Designing an Antibody Fv Against an N-Acetyltransferase Domain

How can an antibody cover a surface that mixes oily side chains, charges and exposed backbone? Burying the oily parts is favorable, but polar groups stripped of water need new partners. This is the problem posed by an N-acetyltransferase domain-containing protein from Priestia koreensis. All structures and outcomes here are computed, and none has been tested experimentally.

Target: MKKDKSDEQWIEQVLEEYWGGTTMVTRGVSHHLLQYPAWIAKKGDQPSGVLIYRMEQNECEILLLQSFDKYKGVGTQLLSTFLQSVQHEAERIWLITSNDNLDALRFYQKRHFSLTHVNVGAITRARETKSSIPLTGYYGIPIKDELQLTYDKQ

Starting design: VH: QVQLQESGPGLVKPSQTLSLTCTVSGGYSFFSGLYWSWIRQPPGKGLEWIGVILNEDYTNYSPSLKSRVSISWDTSKNQFSLKLSSVTPADTAVYYCARLNRGNYRNLFDYWGQGTMVTVSS VL: QSALTQPPSVSGTPGQSVTISCAGANNDVGGFNSVSWYQQLPGTAPKLMIYKVSTRPSGIPDRFSGSKSGNTASLTISGLQAEDEADYYCASDNIDGQWVFGTGTKLTVL

Folding the sequences together gives this model.
Amino acid sequence: MKKDKSDEQWIEQVLEEYWGGTTMVTRGVSHHLLQYPAWIAKKGDQPSGVLIYRMEQNECEILLLQSFDKYKGVGTQLLSTFLQSVQHEAERIWLITSNDNLDALRFYQKRHFSLTHVNVGAITRARETKSSIPLTGYYGIPIKDELQLTYDKQ
Amino acid sequence: QVQLQESGPGLVKPSQTLSLTCTVSGGYSFFSGLYWSWIRQPPGKGLEWIGVILNEDYTNYSPSLKSRVSISWDTSKNQFSLKLSSVTPADTAVYYCARLNRGNYRNLFDYWGQGTMVTVSS
Amino acid sequence: QSALTQPPSVSGTPGQSVTISCAGANNDVGGFNSVSWYQQLPGTAPKLMIYKVSTRPSGIPDRFSGSKSGNTASLTISGLQAEDEADYYCASDNIDGQWVFGTGTKLTVL
């Protein structure tokens, strides 16, 4: 279900708590996430997940996918519903994740995304100007590269 | 809101295993970069990190405690647990559970339990 | 293993500024990129004051600020108030993905 104005306060709380604010950078570009469309998963009247994306011409980037309830499959269902709604409008659907985010790599590759580009050292170079980026990340893996996952249209 | 609460015995005899549980309420999150941590503070002393669990496949521990410690997660109960074996009076401390948030390249303990005092004494 | 060294105590009078240092050993390169600071009032759990060296969470007064130079991070409290009297800890992860707390600083407001 697409977001409406009543969802924006909840989305802002999610972004502040789990993502450190309403701004995200991918491939060197800053995104003010509240300005983008989103899909909301709800359990009754309670929101349980959010997918934020941008559409530019025929290109679609998934900027964020987050789920909160203890019911497994909310992220899968949200992604599946989103892809069915946009796959005929967009020539390419992709996302960027860091090399240490193995859970994202596993999740998307099992759901018809392929690794199509590696920007080797992108985060290492970003750390030269954003010196507070940690050296190690998920699973103790050094945070070094940006990985692009692209949807394999069905 | 996320809340964490420690539970377990307050008194443990030397050479036994200290066992604590942290109950997490307010949600489990997907792709959020959340780890779950145990931290302790001996009376009148500073904070000491014990370890962290991300999921069933990843834990990491303080080198000084690694041989005696394990942290496990129970997804059915939204709980994670600490076991510290072969305790001595030096393990007497307030034990905290905390959430470690690494989302968007952050590195912070944003939610803490109230702490539980564990005394190791015969 | 490496420690983050803080002065055991600092003091100041209301309205002044105080600075608490957090110094790492040279082999903790990963431990100083993302420093966080915690305030612990007596008998309570620590509270996050600063993360990513200098970022304040929502609700933290702007008189708390953080910085880093070389291997030393600093917490500065300007306009010191009586309620700032507490223990303060820095924290960061090391190159092995392990977290380290600083040795702790007792701030006394005179």
């Amino acid at each position: 279900m697409k977001k409406d104005k009543s969802d924006e306060q909840w989305i802002e709380q999610v972004l502040e708590e789990y993502w450190g604010g309403t701004t995200m950078v991918t491939r060197g570009v800053s995104h003010h996430l509240l300005q983008y469309p989103a899909w909301i998963a709800k359990k009754g009247d309670q929101p349980s997940g959010v997918l934020i994306y941008r559409m530019e011409q025929n290109e679609c980037e998934i900027l964020l996918l987050q789920s909160f309830d203890k019911y497994k499959g909310v992220g899968t269902q949200l992604l599946s519903t989103f892809l069915q709604s946009v796959q005929h409008e967009a020539e390419r659907i992709w996302l960027i994740t860091s090399n240490d985010n193995l859970d994202a790599l596993r999740f998307y590759q099992k759901r018809h995304f392929s690794l199509t580009h590696v920007n080797v050292g992108a985060i290492t170079r970003a750390r030269e100007t954003k010196s507070s980026i940690p050296l190690t990340g998920y699973y103790g893996i050094p945070i070094k590269d940006e990985l692009q996952l692209t949807y394999d249209k069905q | 809101q996320v809340q964490l609460q420690e539970s377990g015995p307050g008194l443990v005899k030397p050479s036994q295993t200290l066992s604590l549980t942290c109950t997490v309420s307010g949600g489990y999150s997907f792709f959020s970069g959340l780890y779950w941590s145990w931290i302790r503070q001996p009376p009148g002393k500073g904070l000491e990190w014990i370890g962290v669990i991300l999921n069933e496949d990843y834990t990491n521990y303080s080198p000084s405690l690694k041989s005696r410690v394990s942290i496990s997660w129970d997804t059915s109960k939204n709980q994670f647990s600490l076991k510290l074996s072969s305790v001595t009076p030096a393990d007497t401390a307030v034990y905290y559970c905390a959430r470690l948030n690494r989302g968007n390249y952050r590195n912070l303990f944003d939610y803490w339990g109230q702490g539980t005092m564990v005394t190791v004494s015969s | 293993q490496s420690a983050l060294t803080q002065p055991p105590s600092v003091s100041g009078t209301p309205g002044q500024s105080v600075t608490i240092s957090c110094a790492g050993a040279n082999n903790d390169v990963g431990g100083f990129n993302s420093v966080s600071w915690y305030q612990q009032l007596p008998g309570t759990a620590p509270k996050l004051m600063i993360y990513k060296v200098s970022t304040r969470p929502s609700g933290i007064p702007d008189r708390f600020s953080g910085s880093k130079s070389g291997n030393t991070a600093s917490l500065t409290i300007s306009g010191l108030q009586a309620e700032d009297e507490a223990d303060y800890y820095c924290a960061s992860d090391n190159i092995d993905g392990q977290w380290v707390f600083g040795t702790g600083t007792k701030l006394t407001v005179l």

Numbering is sequential along each chain. Binder residues carry VH or VL, and unlabelled residues belong to the target. Each variant is built on, and compared with, the best design so far.

Problem: What does VL D93E, in CDR-L3, do to the complex?

Solution: The variant underperforms in silico and is dropped. VL Asp93 hydrogen bonds to Thr136, whereas glutamate only grazes it. The extra methylene probably carries the carboxylate out of position.

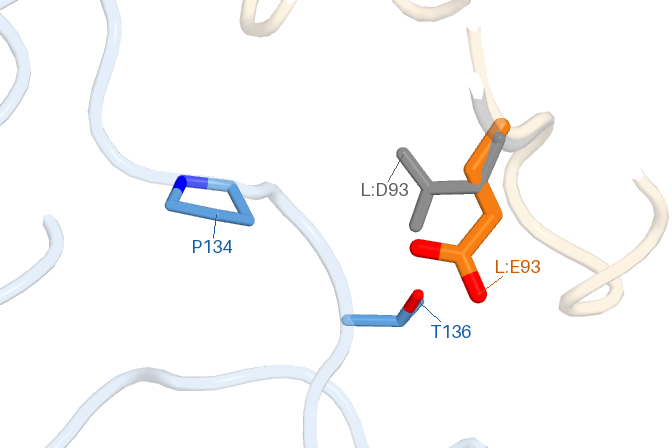
VL D93E near Pro134 and Thr136, with the old side chain gray, the new one orange and target residues blue, as in the other close-ups. Here and below, any dashes link polar atoms that lie close in one sampled model; a bond that most other predictions lack is treated as absent in the text.

Problem: How does VH G33L, in CDR-H1, fare?

Solution: The prediction is essentially unchanged, so glycine stays. VH Gly33 hardly reaches Tyr138, while leucine packs against both Tyr138 and Trp19. There seems to be room here, but filling it earns nothing evident.

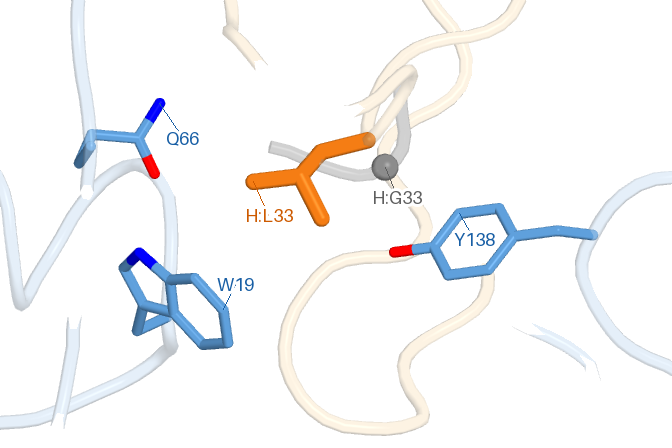
VH G33L with Trp19, Gln66 and Tyr138.

Problem: What follows from pairing VL S34L in CDR-L1 with VL K52T in CDR-L2?

Solution: The pair is predicted to destabilize the complex and is discarded. Leucine rests on Pro134 as serine did, and threonine, like lysine, only brushes Ser132. Elsewhere, VL Asn33 and VH Tyr35 lose hydrogen bonds to the backbone of Ile133 and Gly137, respectively. That may explain the loss, though neither edit can be singled out.

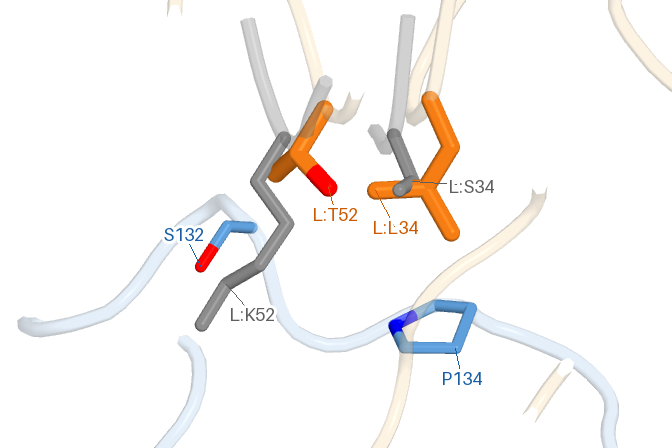
VL S34L and VL K52T beside Ser132 and Pro134.

Problem: What is the effect of VH Y105W, in CDR-H3?

Solution: It comes out level, and tyrosine is retained. VH Tyr105 packs against Ser98, Ile123, Ile133 and Ile143. Tryptophan keeps the isoleucines but leaves Ser98, suggesting that this oily patch accepts either ring.

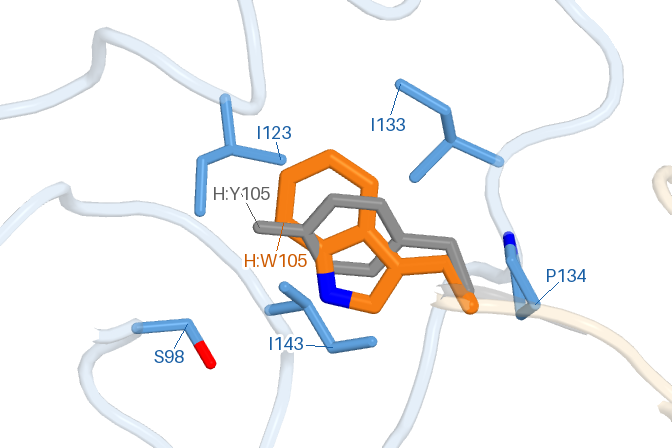
VH Y105W among Ser98, Ile123, Ile133, Pro134 and Ile143.

Problem: And VH Y105V, at the same position?

Solution: This is a large predicted loss, and the edit is set aside. Valine packs only on Pro134, abandoning all of the tyrosine's partners, and VL Asn33 loses its bond to the Ile133 backbone. Although hydrophobic, valine is probably too short to reach the isoleucines.

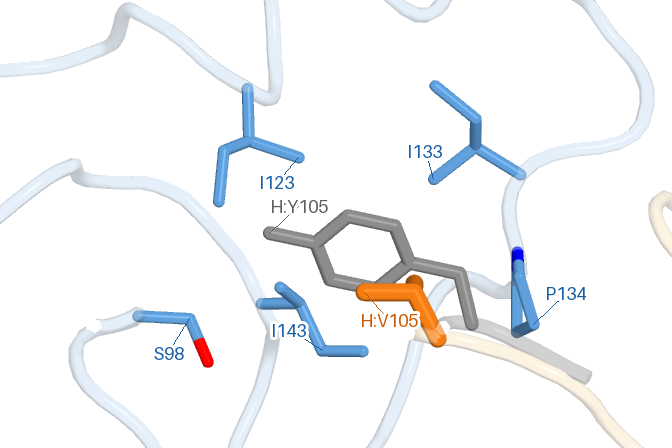
VH Y105V with Ser98, Ile123, Ile133, Pro134 and Ile143.

Problem: How do VH Y28G in CDR-H1 and VL V53A in CDR-L2 fare together?

Solution: They make no clear difference and are not kept. VH Tyr28 only skims Ser67, Phe68 and Asp69, and glycine still skims Phe68. Alanine gives up the faint contact of VL Val53 with Ser132. Both original side chains appear peripheral.

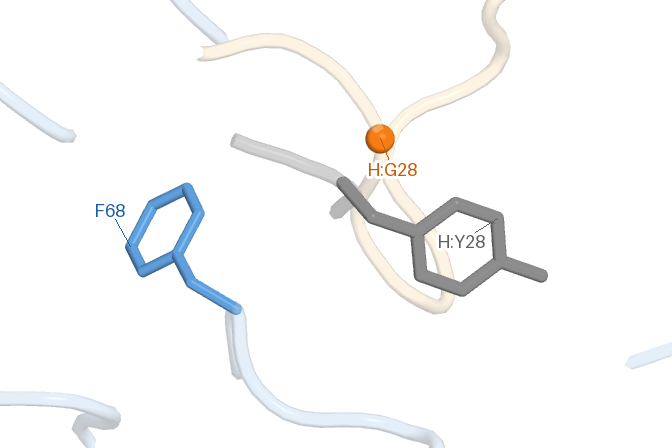
VH Y28G next to Phe68.

Problem: What does the charge reversal VL K52E, in CDR-L2, do?

Solution: It outperforms in silico and becomes the best design so far. Lysine barely meets Ser132, but glutamate forms a salt bridge with Lys130. Replacing a like charge with an opposite one plausibly explains the gain. The VL Ile95 backbone also picks up a hydrogen bond to Thr136.

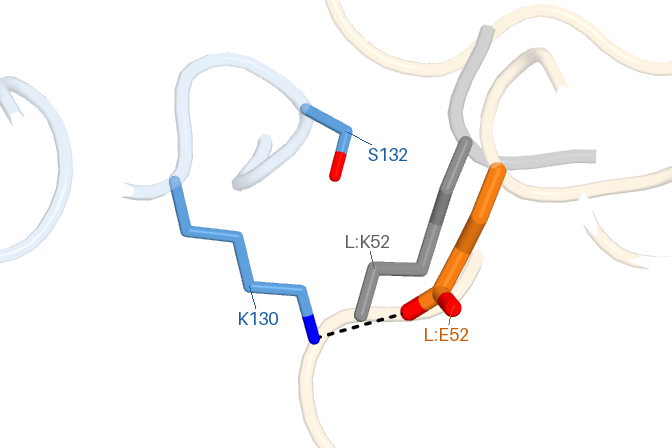
VL K52E with Lys130 and Ser132.

Problem: How does the model respond to VH R102L, in CDR-H3?

Solution: The outcome is neutral, so arginine remains. Its hydrogen bond to the Thr136 backbone gives way to leucine packing on Gly137, and VL Ile95 also lets go of Thr136. New packing may offset the lost polar contacts.

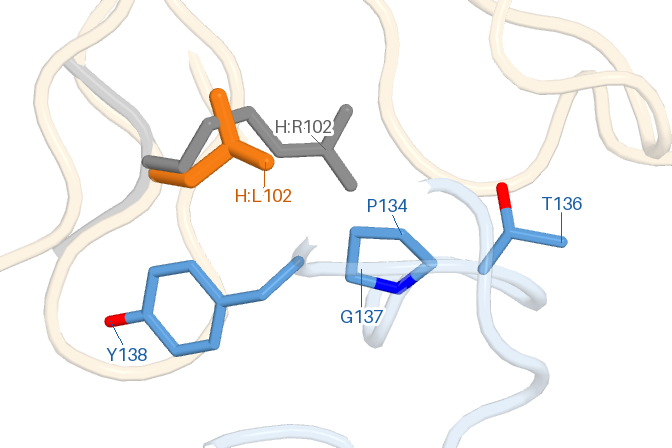
VH R102L alongside Pro134, Thr136, Gly137 and Tyr138.

Problem: What comes of VH L34Y, in CDR-H1?

Solution: Neither gain nor loss is predicted, and leucine stays. Tyrosine preserves the packing on Tyr18 and adds a hydrogen bond to its backbone. However, VH Arg99 and VH Arg106 lose contacts with Tyr18, so the edit seems merely to redistribute interactions.

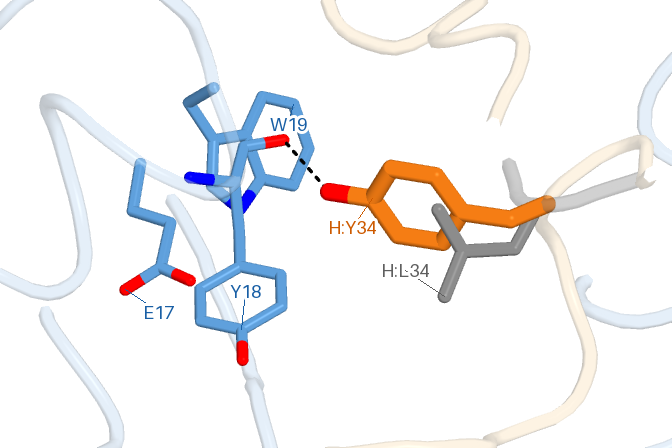
VH L34Y with Glu17, Tyr18 and Trp19.

Problem: How does VH L54Q, in CDR-H2, compare?

Solution: It underperforms in silico and is not carried forward. Glutamine packs on Tyr139 as leucine does and also bonds to its backbone, while VL Ile95 loses its bond to Thr136. The new bond may not repay the cost of desolvating an amide beside an aromatic ring.

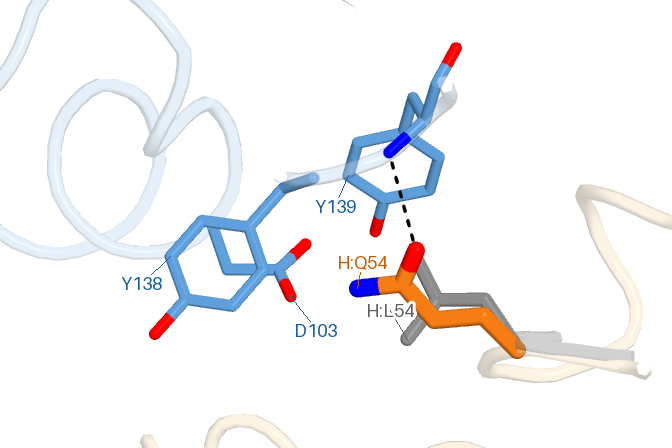
VH L54Q near Asp103, Tyr138 and Tyr139.

Problem: What happens with VH Y35F, in CDR-H1?

Solution: The edit is predicted to stabilize the complex and joins VL K52E in the best design so far. Phenylalanine still packs on Tyr138 but gives up tyrosine's hydrogen bonds to the Gly137 and Tyr139 backbone. VH Phe30 gains packing on Ser67. The contacts do not fully explain the result, though the hydroxyl may cost more to bury than its bonds return.

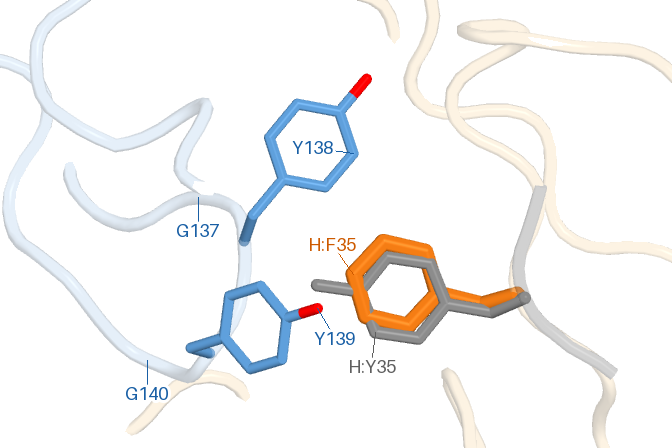
VH Y35F with Gly137, Tyr138, Tyr139 and Gly140.

Problem: What does VL D93I do in CDR-L3?

Solution: The variant holds even, and aspartate is kept. In this background VL Asp93 only grazes Pro134 and Thr136, and isoleucine makes no lasting contact. With the earlier hydrogen bond already gone, there is apparently little to lose.

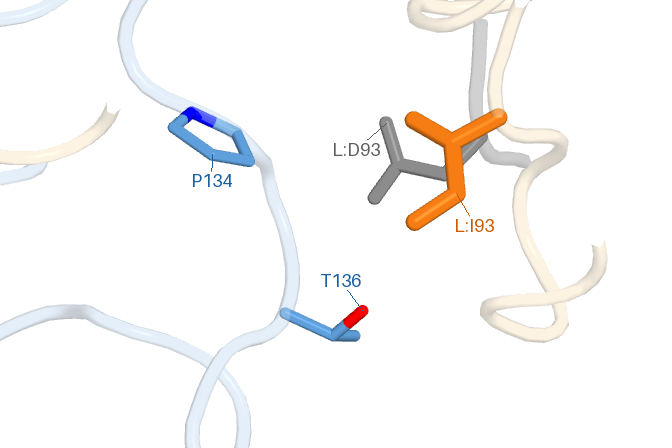
VL D93I near Pro134 and Thr136.

Problem: What results from combining VH G103R and VH Y105L in CDR-H3?

Solution: This is a predicted gain, and both edits enter the best design so far. Where glycine scarcely meets Tyr18, arginine hydrogen bonds to the Tyr18 backbone and to Gln66, and lies against Trp19. Leucine retains only Ile143 from the tyrosine's partners. Contacts shift elsewhere too, as VH Val2 settles on Tyr18 and VH Ser29 leaves Gln66 and Phe68. This variant alone cannot apportion the credit.

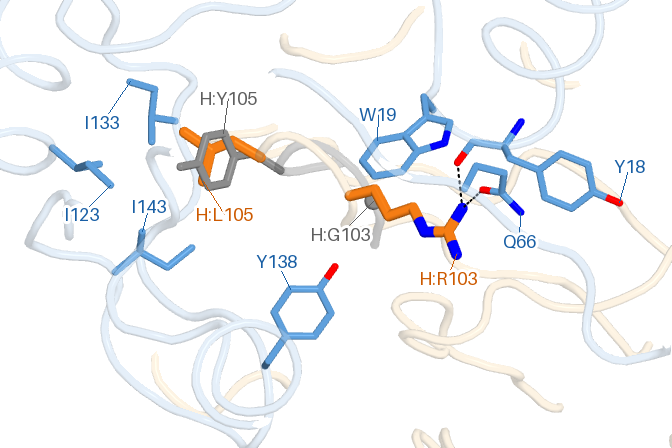
VH G103R and VH Y105L with Tyr18, Trp19, Gln66, Ile123, Ile133, Tyr138 and Ile143.

Problem: What if VH R103G restores the glycine while VH Leu105 stays?

Solution: The reversion is predicted to destabilize the complex, so arginine stays. Glycine only brushes Tyr18 and Tyr138, forfeiting the hydrogen bonds and the Trp19 packing. This isolates a contribution from VH Arg103, but does not show whether VH Leu105 helps.

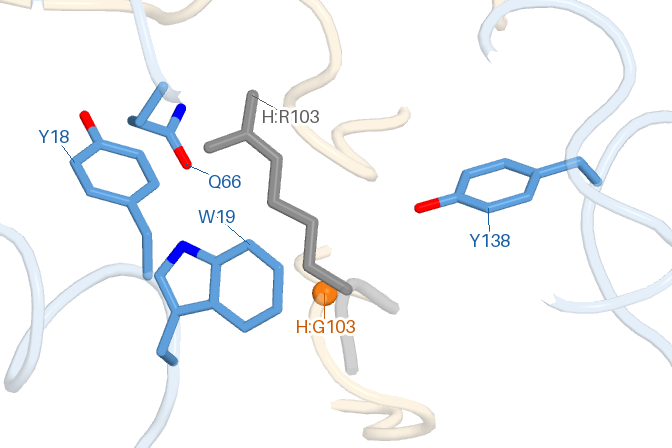
VH R103G with Tyr18, Trp19, Gln66 and Tyr138.

Problem: How does VH Y28L, in CDR-H1, turn out?

Solution: It performs about equally and is not adopted. VH Tyr28 now packs on Asp69 and hydrogen bonds to it through its own backbone, whereas leucine has no steady contact. As with glycine earlier, the ring seems dispensable.

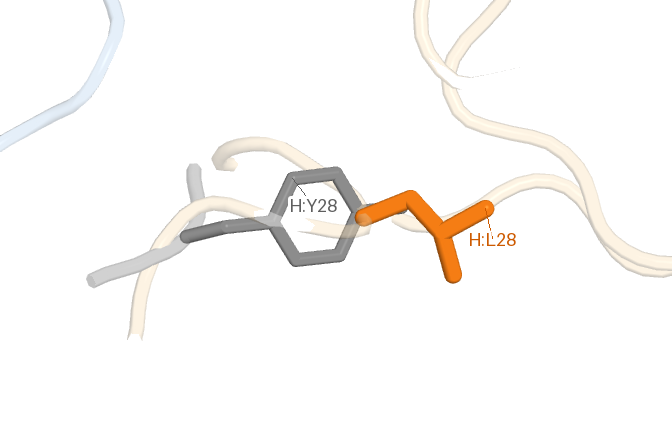
VH Y28L, with the old binder laid onto the new pose and no target residue close enough to draw.

Problem: What do VH N55M in CDR-H2 and VH L105R in CDR-H3 do together?

Solution: They underperform by a wide margin in silico and are discarded. Methionine loses asparagine's hydrogen bond and packing with Tyr139. Arginine leaves Ile143, packs on Ile123 and forms a salt bridge with Glu146, while VH Arg103 and VH Arg106 lose bonds to the backbone of Tyr18 and Trp19, respectively. Releasing Tyr139, placing a charge among isoleucines, or both could be responsible.

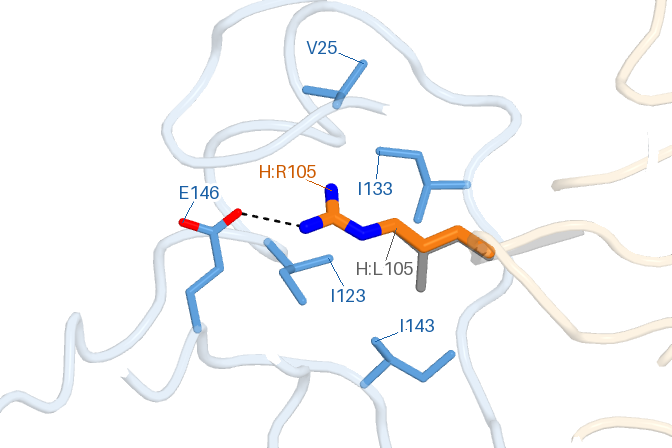
VH L105R with Val25, Ile123, Ile133, Ile143 and Glu146.

Problem: What is the effect of VH R103E, in CDR-H3?

Solution: The result is a predicted loss, and arginine is retained. Glutamate still packs on Trp19 and hydrogen bonds to Tyr138, but the bonds to Gln66 and the Tyr18 backbone vanish. Together with the glycine variant, this suggests that the site prefers a long hydrogen bond donor.

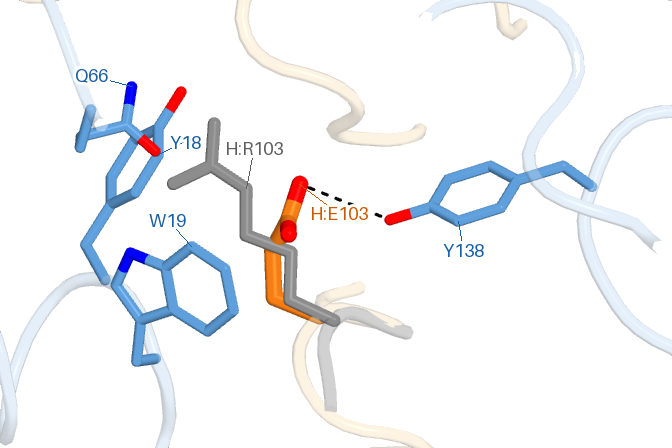
VH R103E with Tyr18, Trp19, Gln66 and Tyr138.

The best design overall carries VL K52E, VH Y35F, VH G103R and VH Y105L. It far outperforms the start in silico, and its interface is predicted with confidence.

Final design: VH: QVQLQESGPGLVKPSQTLSLTCTVSGGYSFFSGLFWSWIRQPPGKGLEWIGVILNEDYTNYSPSLKSRVSISWDTSKNQFSLKLSSVTPADTAVYYCARLNRRNLRNLFDYWGQGTMVTVSS VL: QSALTQPPSVSGTPGQSVTISCAGANNDVGGFNSVSWYQQLPGTAPKLMIYEVSTRPSGIPDRFSGSKSGNTASLTISGLQAEDEADYYCASDNIDGQWVFGTGTKLTVL

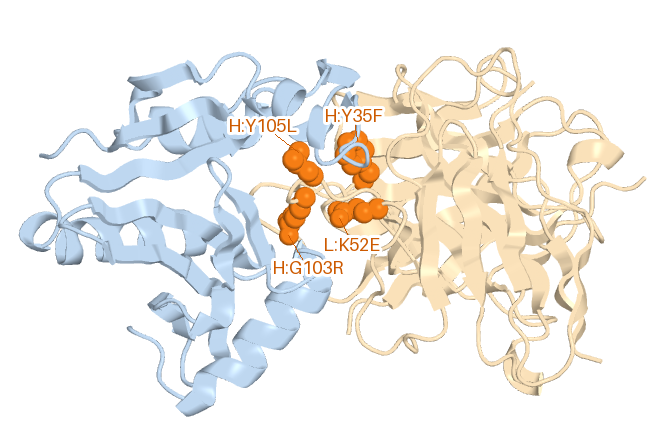
The whole final complex, with the target pale blue, the binder pale orange and side chains that differ from the start as orange spheres.

What, then, does this target want? The predictions favor a long, positive donor at VH 103, reaching Tyr18, Trp19 and Gln66, and an acid at VL 52, opposite Lys130. Around Tyr138 and Tyr139, they favor nonpolar packing from VH Phe35 and VH Leu54, with VH Asn55 hydrogen bonding alongside. VH 105 appears to need a hydrophobic side chain long enough to reach Ile143. VH Phe30 and VH Phe31 cover the surface around Phe107, and VH Arg106 and VL Asn33 bond to target backbone, though no variant edits these residues.

The predictions disfavor valine at VH 105, glycine or glutamate at VH 103, glutamine at VH 54 and glutamate at VL 93. The pairings VH N55M with VH L105R and VL S34L with VL K52T are also best avoided. Extra bulk at VH 33 or VH 34 brings no computed benefit, and an added hydrogen bond does not by itself predict a better design.